The target is a thioredoxin-like fold domain-containing protein from Nitrospinota.

Target sequence: MPATIVIEILTKNDCCLCDDIKEIVNRVLPDYPVKLVITDIESDPTLYEKFKERIPVLKINGIESFVYKANETTLRHKLDRLKQEVI

Starting minibinder: FQRAMIEALRILAENLSDPDVSDRTLKQEALDNLEIIARLAKKRSSDPRARRMRRILLRYIRIIKSQSSVTGRELARFVNNVIREFKRVQ

Every structure and binding outcome described here is a computational prediction, not a measurement.

The first trial makes the binder substitution I11V, trimming a helix 1 side chain that rests against the target's E64, S65 and F66. The modelled interface holds about level, so I11 stays. Valine keeps these neighbours and adds the target's V67, suggesting that either branched side chain fits.

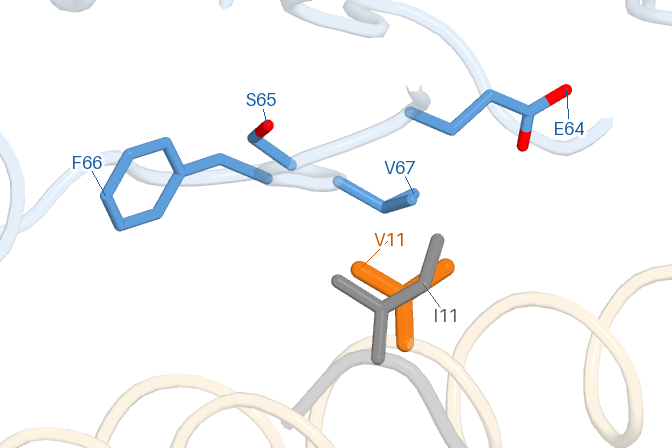
I11V beside target E64, S65, F66 and V67, with the old side chain in gray, the new one in orange and target residues in blue. Here and below, any dashes link polar atoms that lie close in one sampled model; the text follows the consensus of the predictions, so the two can differ.

N15Y replaces a helix 1 asparagine that touches the target's T74 and hydrogen bonds to its K78 and S65 backbone. The modelled interface deteriorates, and the substitution is dropped. Tyrosine lies against target F66, T74 and K78, but this packing apparently cannot repay the lost hydrogen bonds.

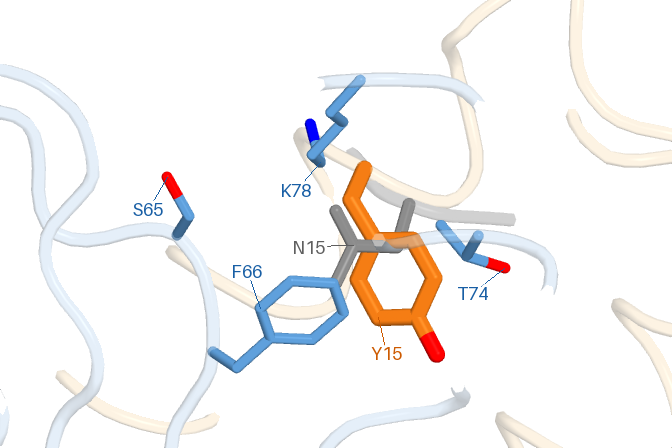
N15Y with target S65, F66, T74 and K78.

D20L+L26I changes a loop aspartate that meets target H77 and forms a salt bridge with R81, plus a helix 2 leucine that grazes target T74. The modelled interface is about as good as before, and neither is kept. L20 only brushes H77 and I26 has no lasting contact, so the salt bridge seems dispensable here.

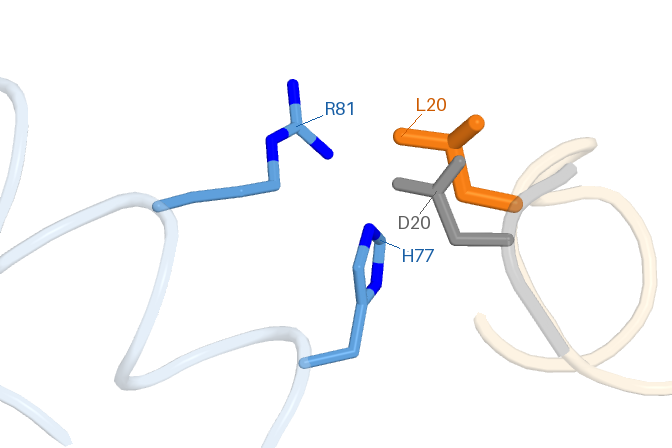
D20L with target H77 and R81.

M5Y alters a helix 1 methionine that leans on the target's Y68. The modelled interface improves, making this the best design so far. The new tyrosine only skims Y68, so the contacts do not explain the gain.

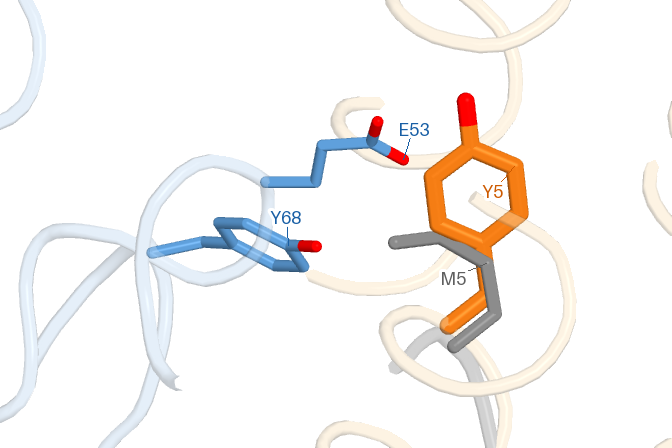
M5Y with target E53 and Y68.

L26Y+D32Y puts two rings on helix 2, where L26 grazes target T74 and D32 forms a salt bridge with target K69. Against the M5Y design, the modelled interface deteriorates, and both are discarded. Y26 finds no steady partner, while Y32 touches K69 without complementing its charge. That loss is a plausible cause, though either substitution could contribute.

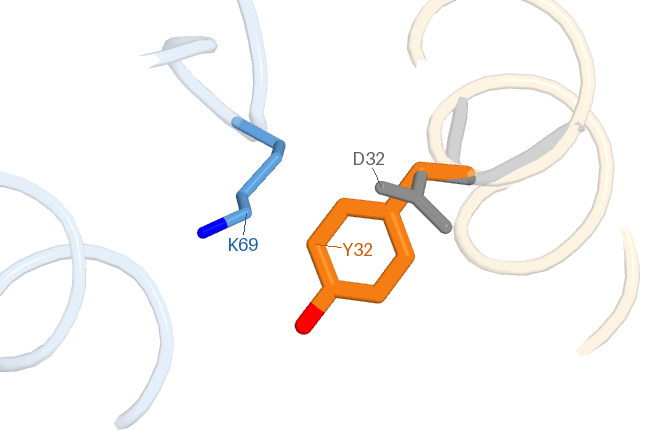
D32Y with target K69.

E29A+I36L also falls in helix 2. E29 touches target N71 and hydrogen bonds to T74, while I36 nestles among target L17, Y68 and K69. The modelled interface deteriorates, so the pair is set aside. L36 keeps the same neighbours, but A29 cannot bond to T74, and the binder's D32 loses its salt bridge. The missing polar contacts probably matter.

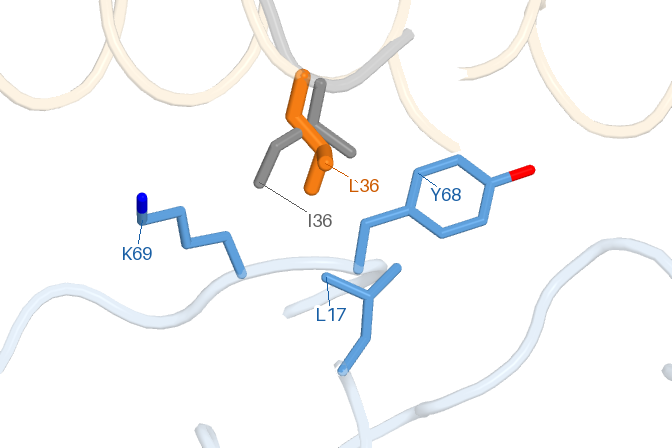
I36L with target L17, Y68 and K69.

In D32L+I37V, the binder's partner for target K69 changes along with a helix 2 isoleucine resting on target Y68. The modelled interface deteriorates, and neither is retained. Both new residues still touch those partners, but leucine cannot form a salt bridge, again hinting that position 32 needs its charge.

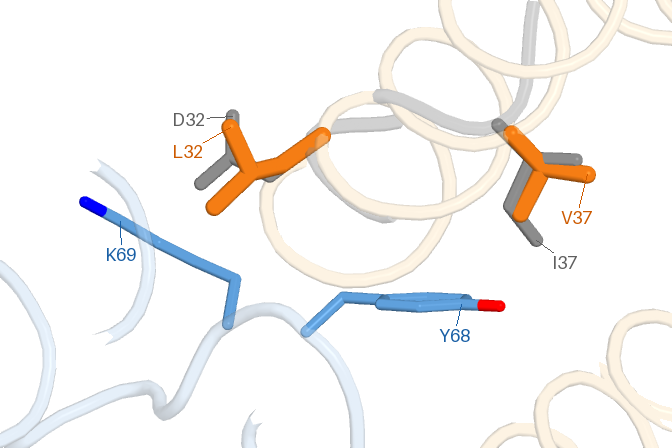
D32L+I37V with target Y68 and K69.

S17A swaps a helix 1 serine that has no consistent contact with the target. The modelled interface is essentially unchanged, and serine stays. Alanine makes no regular contact either, which probably explains the indifference.

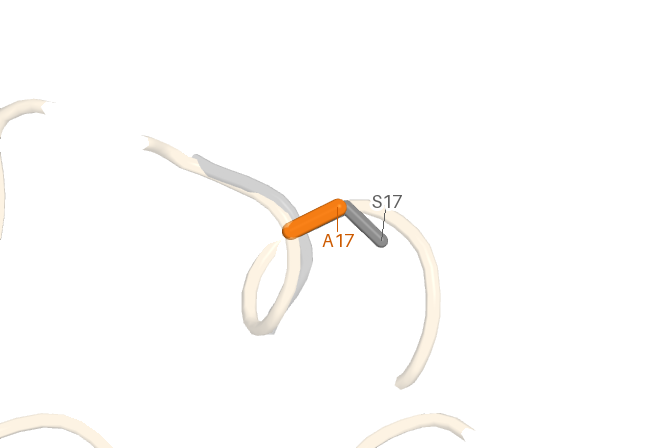
S17A, with no target residue near enough to be drawn.

F1H+L40G changes the binder's first residue, whose backbone hydrogen bonds to target E53, and a helix 2 leucine lying against target Y68. The modelled interface improves, and both join M5Y in the best design so far. H1 keeps the bond and also packs against E53, while G40 loses contact and the binder's R44 gives up its salt bridge to E53. Histidine may suit this acidic neighbour better, but neither substitution can be credited alone.

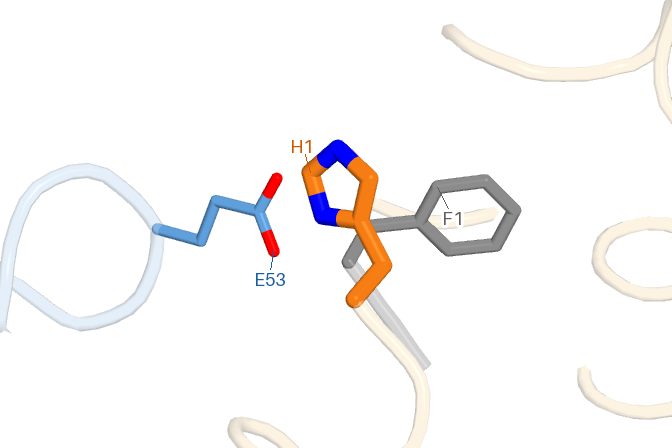
F1H with target E53.

E29D+D32F alters the binder's hydrogen bond partner for target T74 and its salt bridge partner for target K69. The result is a deterioration of the modelled interface, and the pair is dropped. The shorter D29 bonds to target K69 and N71 instead of T74, and F32 rests on L17 and K69. Farther off, the binder's D18 loses its salt bridge to target R81, suggesting a less favorable seating overall.

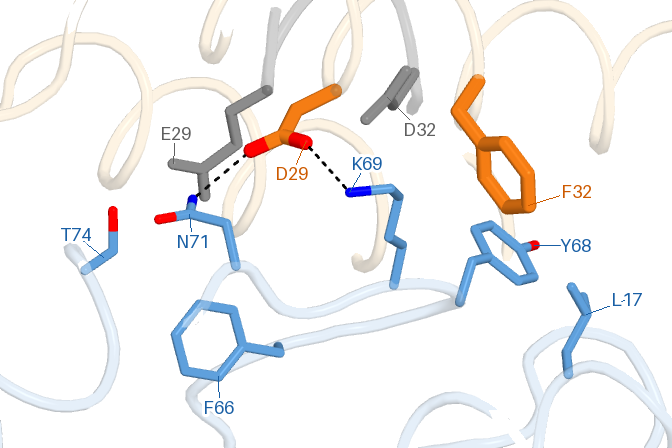
E29D+D32F with target residues including L17, K69, N71 and T74.

H1Y+E29S replaces the histidine against target E53 and the glutamate spanning target N71 and T74. The modelled interface deteriorates sharply, so neither carries forward. Y1 touches E53 without the backbone hydrogen bond, and S29 bonds only to N71. Serine is probably too short to reach T74, though its share of the damage is unclear.

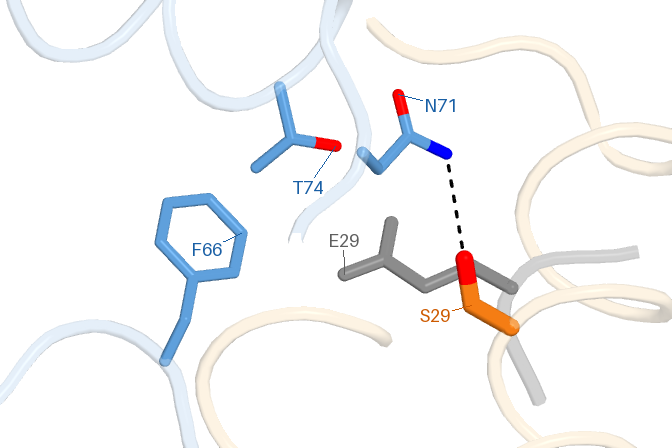
E29S with target F66, N71 and T74.

H1P+Q28R changes that same histidine beside target E53, together with a helix 2 glutamine that has no regular target partner. With this pair the modelled interface improves, and both enter the best design so far. P1 only brushes E53 and R28 makes no lasting contact, but the binder's R44 regains its salt bridge to E53. That may help, although the trial cannot say which substitution is responsible.

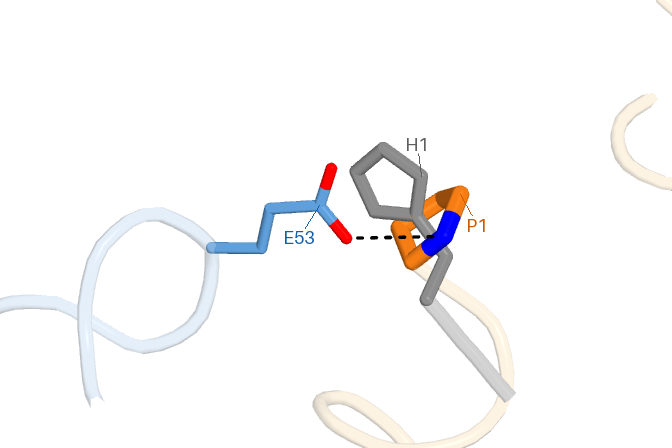
H1P with target E53.

D18Y replaces a loop aspartate paired with the target's R81. The modelled interface deteriorates, and aspartate stays. Tyrosine settles against target H77 and K78, and the binder's D20 also loses its salt bridge to R81. Leaving that arginine without either acidic partner is the likely cost.

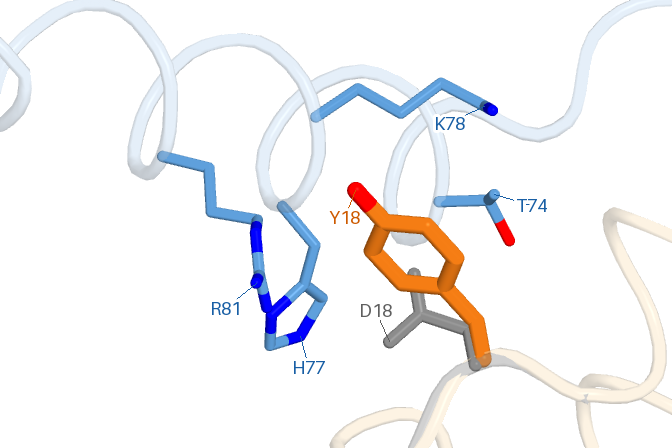
D18Y with target T74, H77, K78 and R81.

E29M+I36L revisits the glutamate bonded to target T74 and the isoleucine among target L17, Y68 and K69. A large deterioration of the modelled interface follows, and both are discarded. M29 barely reaches N71 and T74, L36 loses touch with K69, and the binder's D32 salt bridge breaks. Since E29A+I36L shared the leucine and also broke that bridge, either position might help hold it in place.

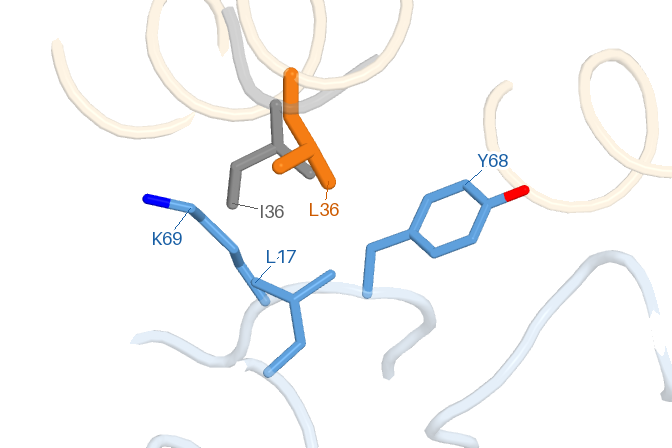
I36L with target L17, Y68 and K69.

A8L enlarges a helix 1 alanine tucked against the target's V67 and Y68. The modelled interface deteriorates badly, so alanine remains. Leucine adds a contact with target R54, but the binder's A4 and E7 lose their packing there, and A4 also leaves target E53. The extra bulk probably props this end of the helix away from the target.

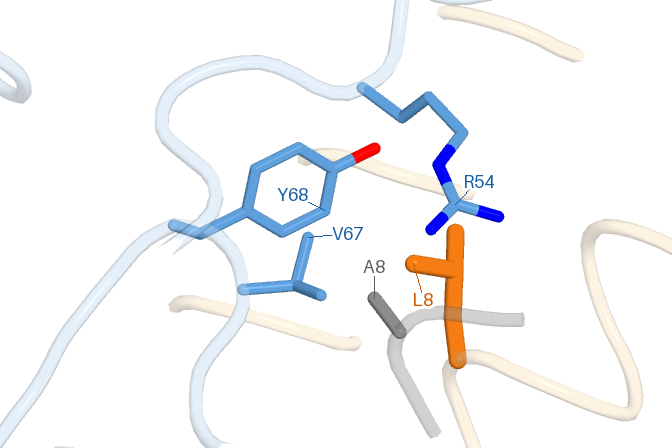
A8L with target R54, V67 and Y68.

A4R+R44K changes the helix 1 alanine against target E53 and R54, and the helix 2 arginine paired with E53. Here the modelled interface deteriorates steeply, and neither is kept. K44 preserves the salt bridge. R4 hydrogen bonds to the backbone of target E49 but presses against the positive K52 and R54, so charge repulsion and crowding are plausible causes.

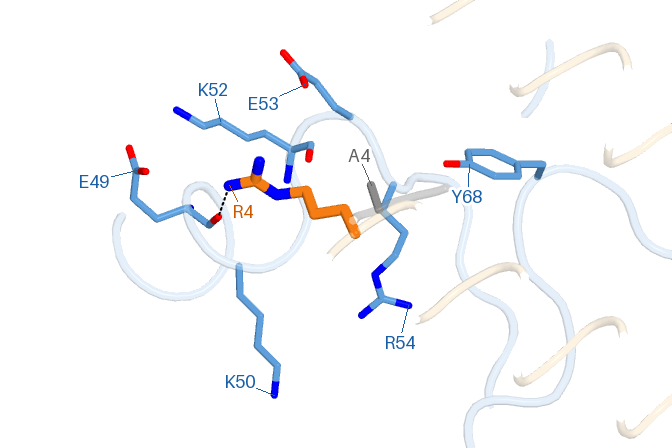
A4R with target residues including E49, K52, E53 and R54.

The best design overall carries F1P+M5Y+Q28R+L40G. Its modelled interface is greatly improved over the start and is predicted with confidence.

Final sequence: PQRAYIEALRILAENLSDPDVSDRTLKREALDNLEIIARGAKKRSSDPRARRMRRILLRYIRIIKSQSSVTGRELARFVNNVIREFKRVQ

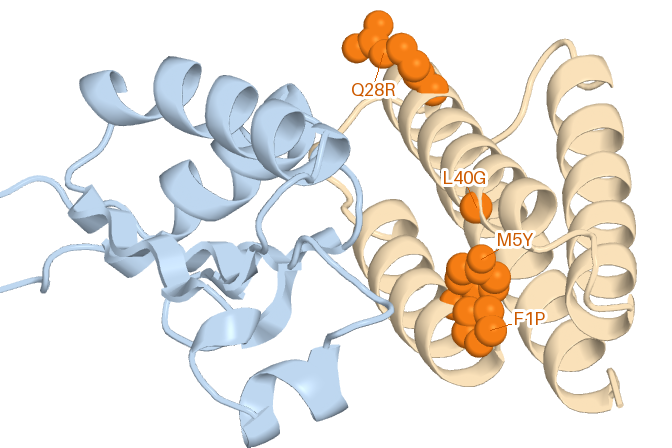
The final complex, with the target in pale blue, the binder in pale orange and side chains that differ from the start as orange spheres.

Against this target, the predictions favor close packing supported by well-placed polar groups. On binder helix 1, that means small residues at 4 and 8 facing target E53, R54, V67 and Y68, isoleucine or valine at 11, and asparagine at 15 to bond with target S65 and K78. In the loop, they favor an acid for target R81, with D18 apparently more important than D20.

On helix 2, they favor glutamate at 29 to reach target T74, aspartate at 32 for target K69, and isoleucines at 36 and 37 around target Y68, although these positions were only changed in paired substitutions. A positive residue at 44 can pair with target E53, but one improvement came without that bridge.

The predicted gains come from substitutions that end up with little direct target contact, so the margins of the interface look like the place to explore. What the predictions disfavor is bulk at 8, a large positive residue at 4, and trading the polar contacts at 15, 18, 29 and 32 for hydrophobic packing.